# Reading a nanobody interface on a DUF5348 domain

What are we trying to hold? The target is a DUF5348 domain-containing protein from Clostridia, and the sequence shown may be only one domain of it.

Target sequence: MEYKEGRLGYNRKNDRYGLLVTDLWEIDGFSCGNRLQVEINGEWVDTHMEMDWSTGKGIWYLTGTDLKGSALENKRVRVLRDR

The binder is a nanobody, a single antibody domain that reaches its target mainly through three loops, the CDRs.

Starting nanobody: QVKLEESGGGSVQTGGSLRLTCAASGRSFSDFNMGWFRQAPGKEREFVSGITSSDGMTGYADSVKGRFTISRDNAKNTVDLQMNSLKPEDTAIYYCAAINRGSFDFIPEEILYWGQGTQVTVSS

Folding the sequences together gives this model.
């Protein structure tokens, strides 16, 4: 399996966190349900992007982790390459 | 230039259901992410639910999750809130709201348009 690896960055154009590879948008914004892996304590953890809208303010988070909102910035992530 | 009008409010007993509809006129509501707020007597207006224009993503306040369902109909230029398993705590004036489709923040500085409100009363 091949992965596209980079960092999460907040994209002001669409109010989403996207995948940056060498400071270029490989994915300009993740949608709810999009699957990815995040590095936590040296291990790649399976997760997906979701939005907590319970307060009316959209807060992005990675399921099964403590990472939400600005804590997502600059986290190491990877996605499977399209086939 | 956009007008939002709510309908479907009324009185119902605990455990009952109501369906609210918000109709938009003026610009196509596909330009907006749409949401519902409510305001109970003596309380501040609070977020209930939201739905995006582009991908139909939905969100709900914890107090209504699993009981309320938001949906939209682009052909009718409407957004609905199906309210099931209603409780006395759901008694409020319900307001339709619009934000820019590029925003996910239903907060005062981002609300572009409000509806006039429709009363929902849930009796014991």
């Amino acid at each position: 399996m091949e992965y596209k690896e980079g960092r999460l960055g907040y994209n002001r154009k669409n109010d989403r966190y996207g995948l940056l590879v060498t400071d270029l948008w490989e994915i300009d914004g993740f949608s709810c349900g999009n699957r990815l892996q995040v590095e936590i304590n040296g291990e790649w953890v399976d997760t997906h992007m979701e939005m907590d809208w319970s307060t009316g303010k959209g807060i992005w988070y990675l399921t099964g982790t403590d990472l939400k909102g600005s804590a997502l910035e600059n986290k190491r992530v990877r996605v499977l390459r399209d086939r | 230039q956009v007008k939002l009008e709510e309908s479907g409010g009324g009185s119902v007993q605990t455990g009952g259901s109501l369906r609210l509809t918000c109709a938009a006129s003026g610009r196509s509501f596909s330009d907006f992410n749409m949401g519902w707020f409510r305001q109970a007597p003596g309380k501040e207006r609070e977020f209930v639910s939201g739905i995006t224009s582009s991908d139909g993503m939905t969100g709900y306040a914890d107090s209504v999750k699993g009981r309320f369902t938001i949906s939209r109909d682009n052909a009718k230029n409407t957004v609905d809130l199906q309210m099931n398993s209603l409780k006395p705590e759901d008694t409020a004036i319900y307001y339709c709201a619009a934000i820019n489709r590029g925003s996910f923040d239903f907060i005062p500085e981002e609300i572009l348009y409000w509806g006039q409100g429709t009363q929902v009363t849930v009796s014991s």

Residues are numbered sequentially along each chain as shown. Everything here is computed, the structures as well as the verdicts on binding; nothing has been measured in a laboratory.

Where does the nanobody sit? The target's site combines strand residues D15, R16, M51 and W60 with loop residues K13, N14, S31, C32 and the run W53 to G58. It therefore offers aromatic and greasy surface, both signs of charge, and exposed backbone. In the starting model, the binder's F47, from the framework, lies against the target's S54, T55 and G56. From CDR2, T52 meets W53, and M57 meets C32, M51 and W53. From CDR3, F104, D105 and F106 supply most of the remaining contact.

## 1. G50W + G102H

What happens when two glycines gain large side chains? In the starting design, G50 in CDR2 only grazes the target's W53, and G102 in CDR3 lightly touches N14 and D15. This mutant is computed to be strongly unfavorable, so the starting design remains the current lead. The model no longer settles on a binding arrangement, leaving no new contacts to read. Bulk may be hard to fit here, but the pair cannot show which substitution matters.

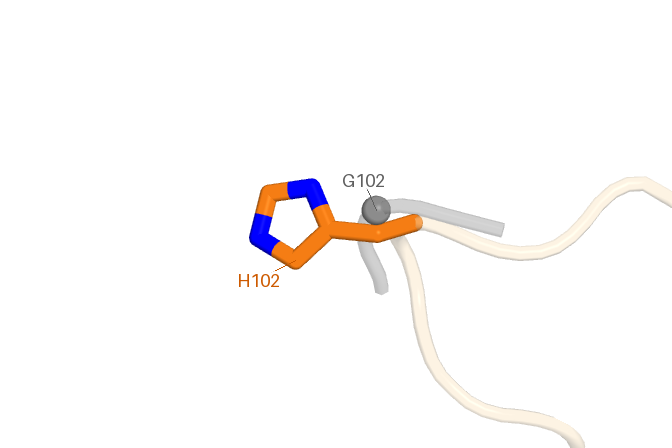
Close-up of G102H, with the old side chain gray and the new one orange; no target residue, which would be blue, is close enough to be drawn. These views use one predicted model apiece and draw its polar contacts as dashes; the description keeps to bonds found in a majority of the models.

## 2. M57Y + F104S

Can a tyrosine replace a methionine while a serine replaces a phenylalanine? M57 in CDR2 touches the target's C32, M51 and W53. F104 in CDR3 lies against D15, R16, M51, W53 and W60, and its backbone bonds to W53 and G58. The mutant is computed to be unfavorable, and the lead stands. Y57 keeps its predecessor's contacts and adds a side-chain hydrogen bond to the backbone of M51. S104 gains hydrogen bonds to D15 but loses contact with R16 and W60. The likely cost is the phenylalanine's lost greasy surface, though the substitutions were made together.

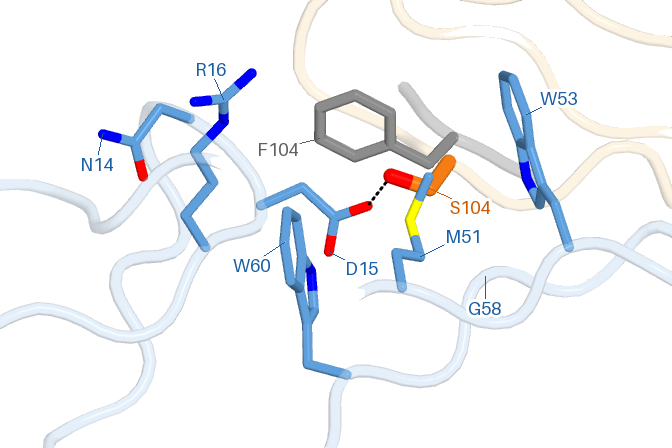
Close-up of F104S, with target residues N14, D15, R16, M51, W53, G58 and W60.

## 3. T58D + F104D

What if both positions receive an acid? T58 in CDR2 just brushes the target's W53, while F104 is the broad CDR3 contact we have just met. Computed against the current lead, this mutant is strongly unfavorable and is not carried forward. No dependable pose emerges, so the new contacts are unknown. At 104, a small charged group is probably a poor stand-in for an aromatic ring, particularly with the target's acidic D15 nearby.

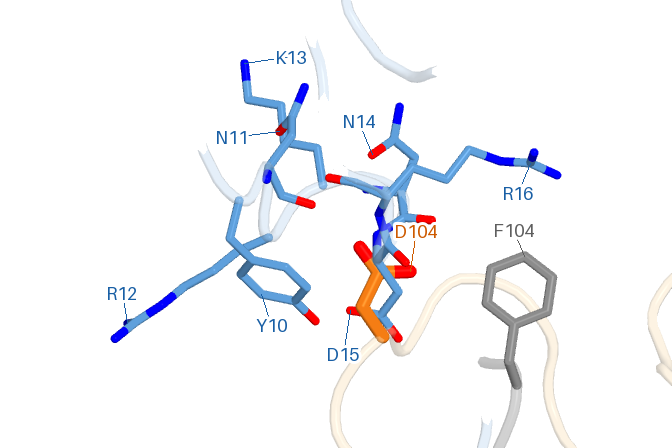
F104D laid onto the earlier design's pose, with target residues Y10 to R16.

## 4. G102N + F106L

Does CDR3 prefer a polar side chain at 102 and a smaller greasy one at 106? G102 lightly touches the target's N14 and D15. F106 lies against W53 and G56 and shares a backbone-to-backbone hydrogen bond with G56. This mutant is computed to be favorable; both substitutions are kept, and it becomes the current lead. L106 preserves all the contacts of F106, N102 also grazes K13, and the binder's I107 now rests on K57. Leucine evidently supplies enough greasy surface at 106, but the gain belongs to the pair.

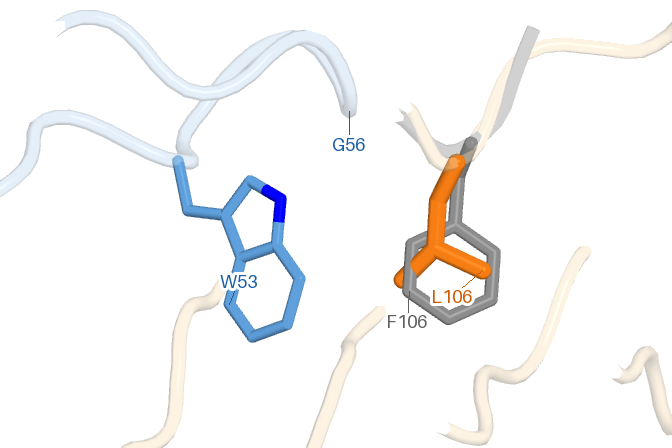
Close-up of F106L, with target residues W53 and G56.

## 5. T58N + L106V

Can the greasy side chain at 106 shrink further? In the new lead, L106 covers the target's W53 and G56, while T58 still only brushes W53. The answer is computed to be strongly unfavorable, and the lead is unchanged. The predicted complex loses its definition, so no replacement contacts can be described. Valine is greasy but smaller than leucine, and may fill the space less well; T58N could equally be responsible.

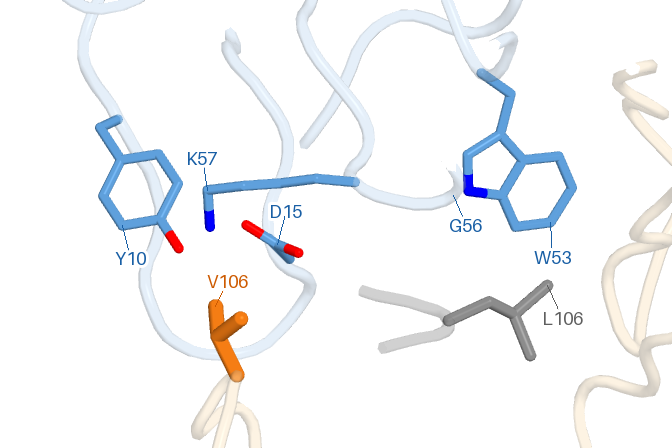
L106V laid onto the earlier design's pose, with target residues Y10, D15, W53, G56 and K57.

## 6. D105E + L106N

What if the acid at 105 grows longer while 106 turns polar? D105 forms a salt bridge with the target's K57, and its side chain bonds to the backbone of G58, although it also sits near the like-charged D15. L106 still covers W53 and G56. The mutant is computed to be strongly unfavorable, and neither substitution is adopted. The model offers no reliable interface. Asparagine gives up greasy surface beside a tryptophan, a plausible cost, while the effect of the longer acid remains unseparated.

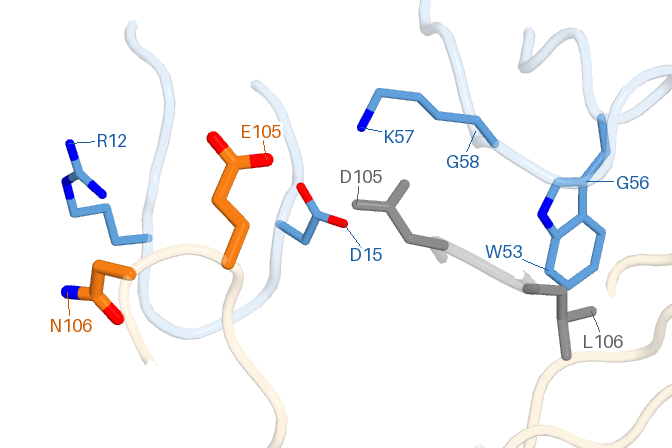
D105E and L106N laid onto the earlier design's pose, with target residues R12, D15, W53, G56, K57 and G58.

## 7. G59W + I107Q

Could a tryptophan at 59 make more of the target's W53? G59 in CDR2 merely grazes that residue, and I107 in CDR3 rests on K57. The pair is computed to be strongly unfavorable, leaving the lead in place. Instead of a new aromatic contact, we get no trustworthy pose at all. A large side chain may not fit where glycine sat, but I107Q also removes a greasy group, so the cause stays open.

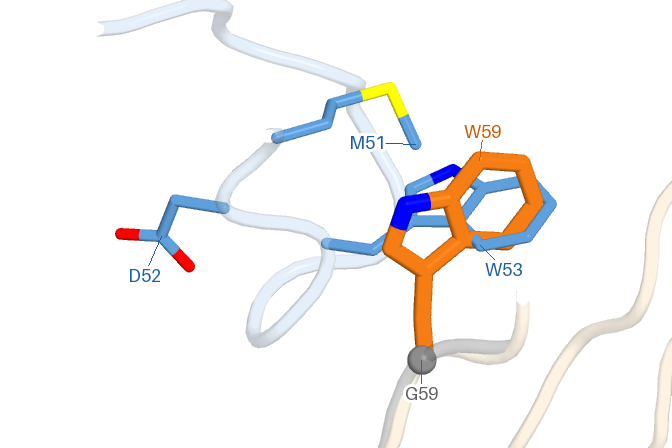
G59W laid onto the earlier design's pose, with target residues M51, D52 and W53.

## 8. G50S + M57W

Is a larger aromatic welcome at 57? In the current lead, M57 touches the target's C32 and M51, and G50 lightly meets W53. This mutant is computed to be strongly unfavorable, so both original residues stay. Its placement on the target is too uncertain to yield contacts. Tryptophan's size is one possible problem, yet even the small change at G50 cannot be cleared of blame.

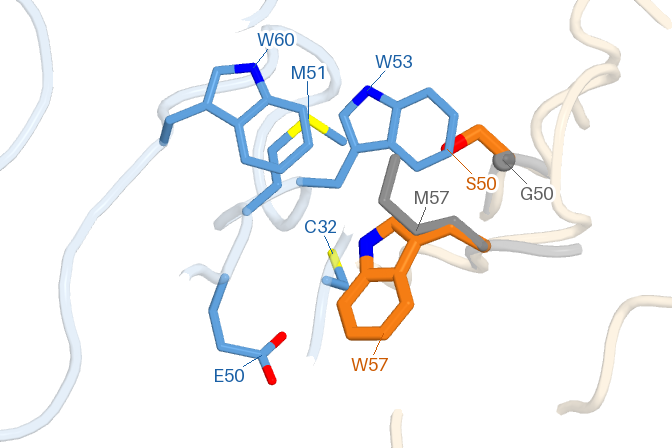
M57W and G50S laid onto the earlier design's pose, with target residues C32, E50, M51, W53 and W60.

## 9. G50A + D105T

Can 105 manage without its charge? D105 pairs with the target's K57 and bonds to the backbone of G58; G50 has only its slight touch on W53. Removing the acid while adding a methyl at 50 is computed to be strongly unfavorable, and the lead holds. The modelled interface becomes indeterminate. Threonine cannot form a salt bridge with K57, which probably hurts, though G50A came along with it.

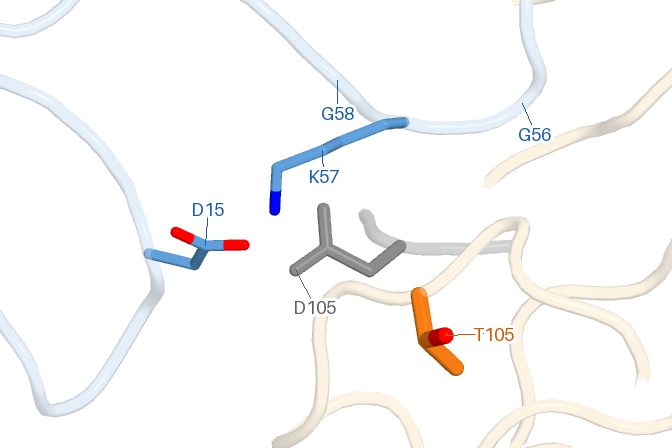
D105T laid onto the earlier design's pose, with target residues D15, G56, K57 and G58.

## 10. T58M + F104G

How much of 104's work could the backbone do alone? In the lead, F104's backbone bonds to the target's D15, W53 and G58, while its side chain helps cover D15, R16, M51, W53 and W60. T58 brushes W53. The mutant is computed to be strongly unfavorable and is set aside. No settled pose remains. Glycine keeps a backbone but has no side chain to cover that surface, which is the likely loss; T58M may add to it.

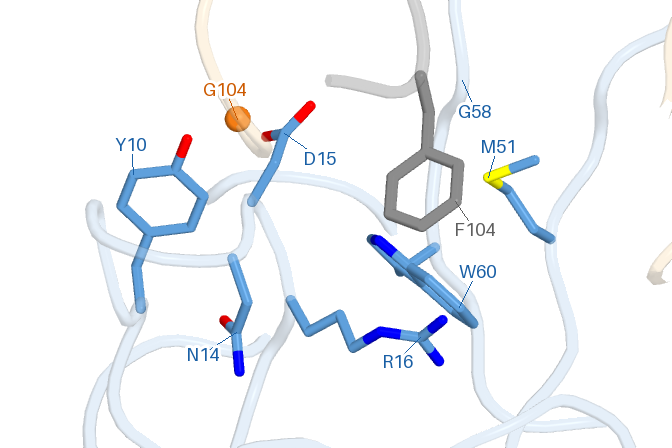
F104G laid onto the earlier design's pose, with target residues Y10, N14, D15, R16, M51, G58 and W60.

## 11. G59L + F104L

If 104 needs greasy surface, will leucine do? F104 makes the same broad contact with the target as before, and G59 lightly touches W53. The mutant is computed to be strongly unfavorable, so F104 and G59 remain. The model cannot place the binder with confidence. Leucine is greasy but not aromatic, so the ring itself may matter beside the target's tryptophans. Then again, G59L could be the culprit.

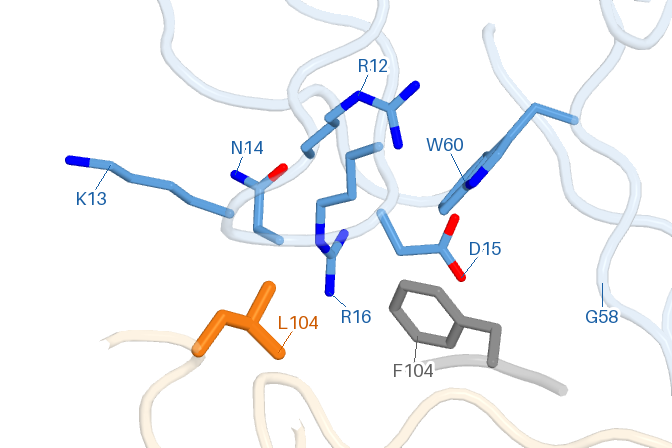
F104L laid onto the earlier design's pose, with target residues R12 to R16, G58 and W60.

## 12. G59T + F104L

Does the same leucine fare better with a smaller, polar partner? The starting contacts are unchanged: F104 spans the target's strand and loop residues, and G59 grazes W53. This version, too, is computed to be strongly unfavorable, and the lead survives. Again there is no usable pose. F104L has now failed beside two different partners, which strengthens the suspicion against it without proving it, since 59 changed both times.

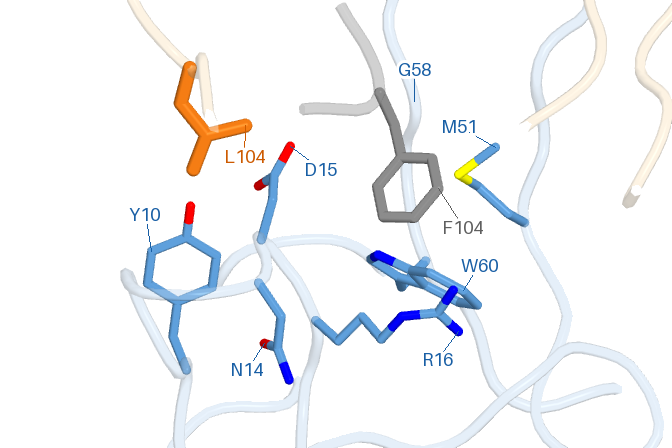
F104L laid onto the earlier design's pose, with target residues Y10, N14, D15, R16, M51, G58 and W60.

## 13. I51V + L106R

Might a long, positively charged side chain serve at 106? L106 covers the target's W53 and G56, while I51 in CDR2 only skims W53. The combination is computed to be strongly unfavorable; neither substitution enters the lead. No interface can be read from the prediction. Arginine replaces a greasy group with a charged one, a likely mismatch for this spot, while I51V is a milder change whose share is unknown.

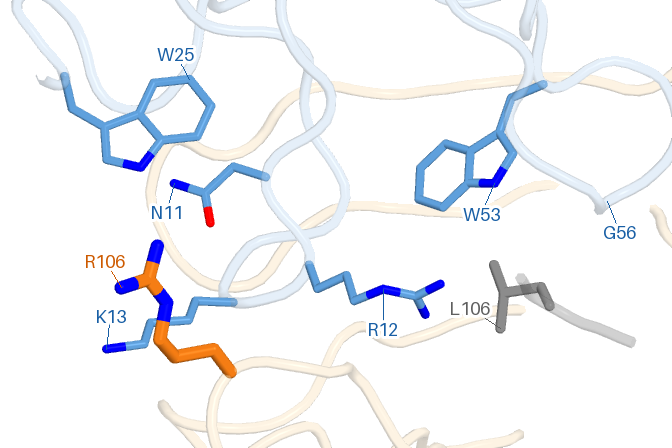
L106R laid onto the earlier design's pose, with target residues N11, R12, K13, W25, W53 and G56.

## 14. D55E + S103K

Can a new charge pair improve the edge of the site? D55 in CDR2 forms a salt bridge with the target's R16, and S103 in CDR3 lightly touches D15. The mutant is computed to be unfavorable, and the lead does not change. Locally, the chemistry works: E55 keeps the bridge to R16, and K103 forms one with D15. Elsewhere, however, D105 loses its bridge to K57 and L106 its contact with G56. Those losses may outweigh the gain.

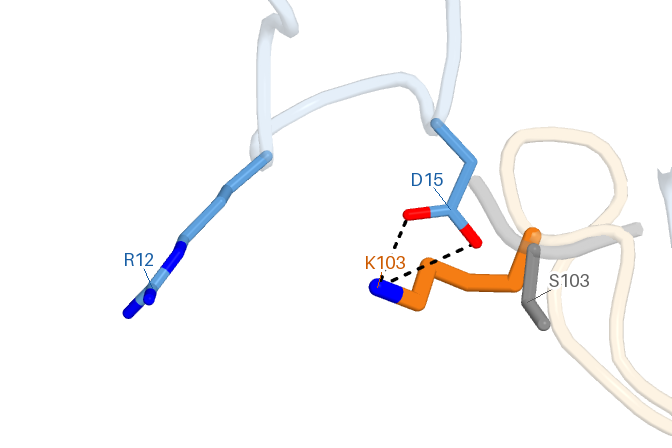
Close-up of S103K, with target residues R12 and D15.

## 15. S103N + I107V

What do two gentler changes do? S103 has its light touch on the target's D15, and I107 rests on K57. The result is computed to be neutral, about level with the lead, which is retained. N103 touches D15 as lightly as before, and V107 meets K57 less fully. Nearby, N102 gains contact with N14 while F104 loses contact with W53. Small gains and losses may simply balance.

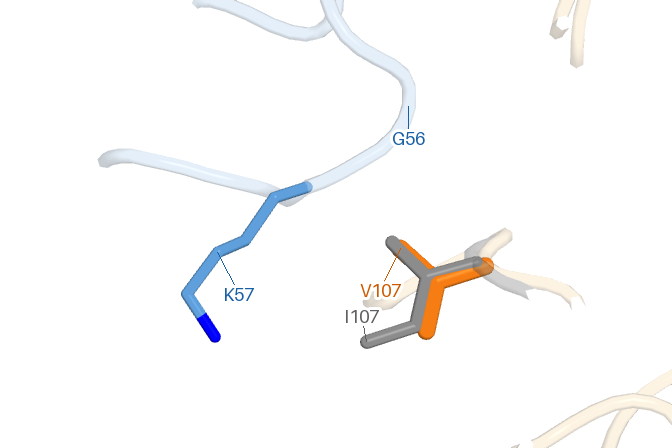
Close-up of I107V, with target residues G56 and K57.

## 16. D105W + I107D

Could the acid move from 105 to 107? D105 bridges to the target's K57 and bonds to the backbone of G58; I107 also touches K57. The swap is computed to be strongly unfavorable, and the lead keeps both residues. The binding arrangement dissolves in the model. An acid at 107 apparently does not make up for losing the one at 105, where tryptophan offers bulk but no charge.

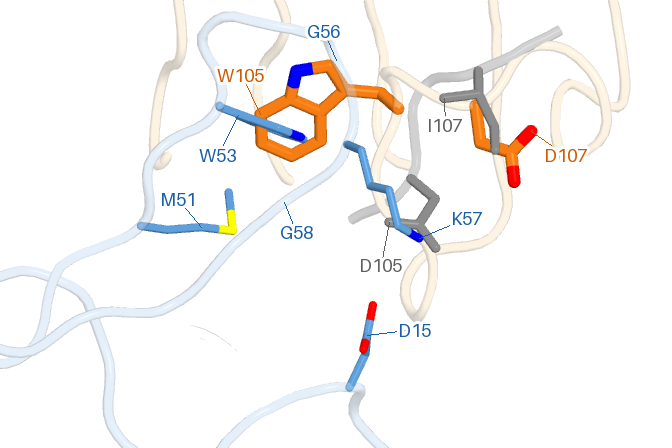
D105W and I107D laid onto the earlier design's pose, with target residues D15, M51, W53, G56, K57 and G58.

## 17. S54E + D55E

What do two neighboring glutamates do in CDR2? S54 has no steady contact with the target, and D55 holds the salt bridge with R16. This mutant is computed to be favorable, so both substitutions carry forward into a new current lead. E55 retains the bridge, and E54 still has no steady contact. The listed contacts therefore do not explain the gain. Extra negative charge near R16 might help, but the pair does not tell us which glutamate matters.

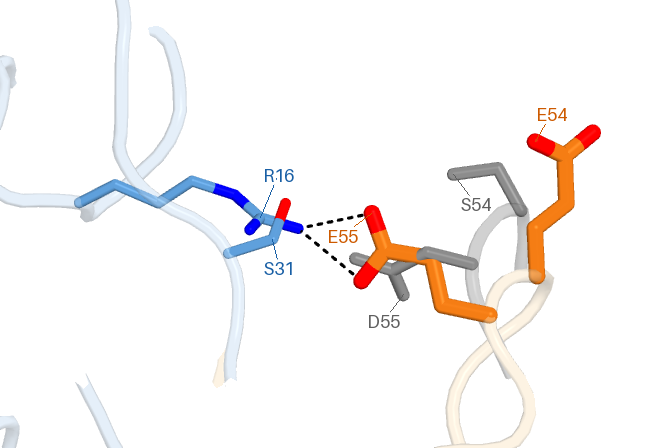
Close-up of D55E and S54E, with target residues R16 and S31.

## 18. M57E + D105Q

Can 57 take a charge while 105 gives one up? M57 touches the target's C32 and M51, and D105 has its bridge to K57 and its bond to G58. The mutant is computed to be strongly unfavorable, and the lead stays as it is. The pose is lost, and the new contacts with it. Glutamine is polar but uncharged, so it cannot replace the salt bridge; M57E also trades a greasy side chain for a charged one.

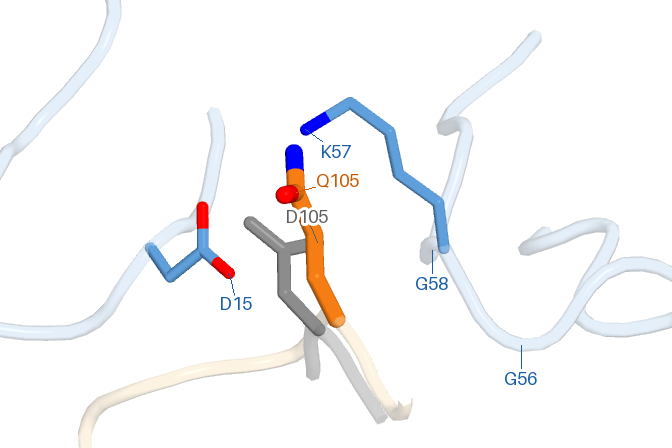
D105Q laid onto the earlier design's pose, with target residues D15, G56, K57 and G58.

## The design that remains

Which nanobody do we end with? It is the starting design plus G102N, F106L, S54E and D55E, and it is predicted to be far more favorable than the start, with a confidently modelled interface.

Final nanobody: QVKLEESGGGSVQTGGSLRLTCAASGRSFSDFNMGWFRQAPGKEREFVSGITSEEGMTGYADSVKGRFTISRDNAKNTVDLQMNSLKPEDTAIYYCAAINRNSFDLIPEEILYWGQGTQVTVSS

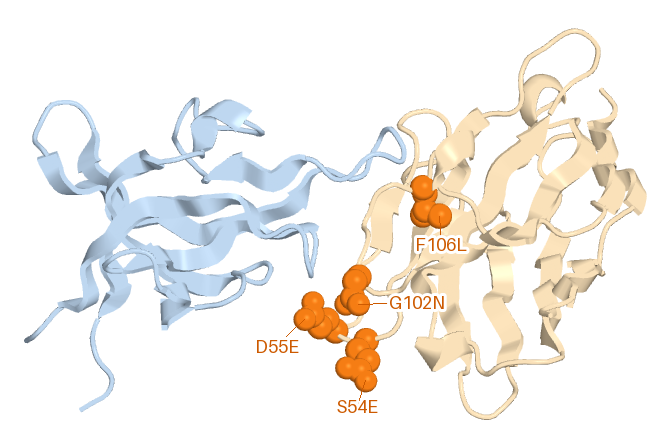
The whole final complex, with the target pale blue, the binder pale orange, and the side chains that differ from the start as orange spheres.

## What this target wants from a binder

Which positions carry the interface? The predictions favor a phenylalanine at 104, set among the target's D15, R16, M51, W53 and W60. Serine, aspartate, glycine and leucine all fare worse there, though always with a second substitution. At 105 they favor aspartate, which pairs with K57; glutamate, threonine, tryptophan and glutamine all appear in failed pairs, so neither charge alone nor polarity alone looks sufficient.

At 106, the side chain facing W53 and G56 should be greasy and of adequate size. Leucine belongs to a favorable pair, while valine, asparagine and arginine belong to unfavorable ones. At 57, methionine is the safest choice, since tyrosine, tryptophan and glutamate bring no predicted gain. At 55, an acid suits the target's R16, and both aspartate and glutamate keep that bridge.

What about the edges? Position 102 accepts asparagine in a favorable pair, but histidine appears in a failed one. At 107, isoleucine or valine seems tolerable, whereas glutamine and aspartate occur only in failures. A lysine at 103 gains a bridge to D15, yet its mutant loses contacts elsewhere.

What is best avoided? The predictions favor leaving G50, T58 and G59 alone: every mutant that changes them fares far worse, although their partners may share the blame. The broader lesson is to protect the greasy and charged contacts of CDR3 first, and to judge a new contact by what the rest of the interface gives up for it.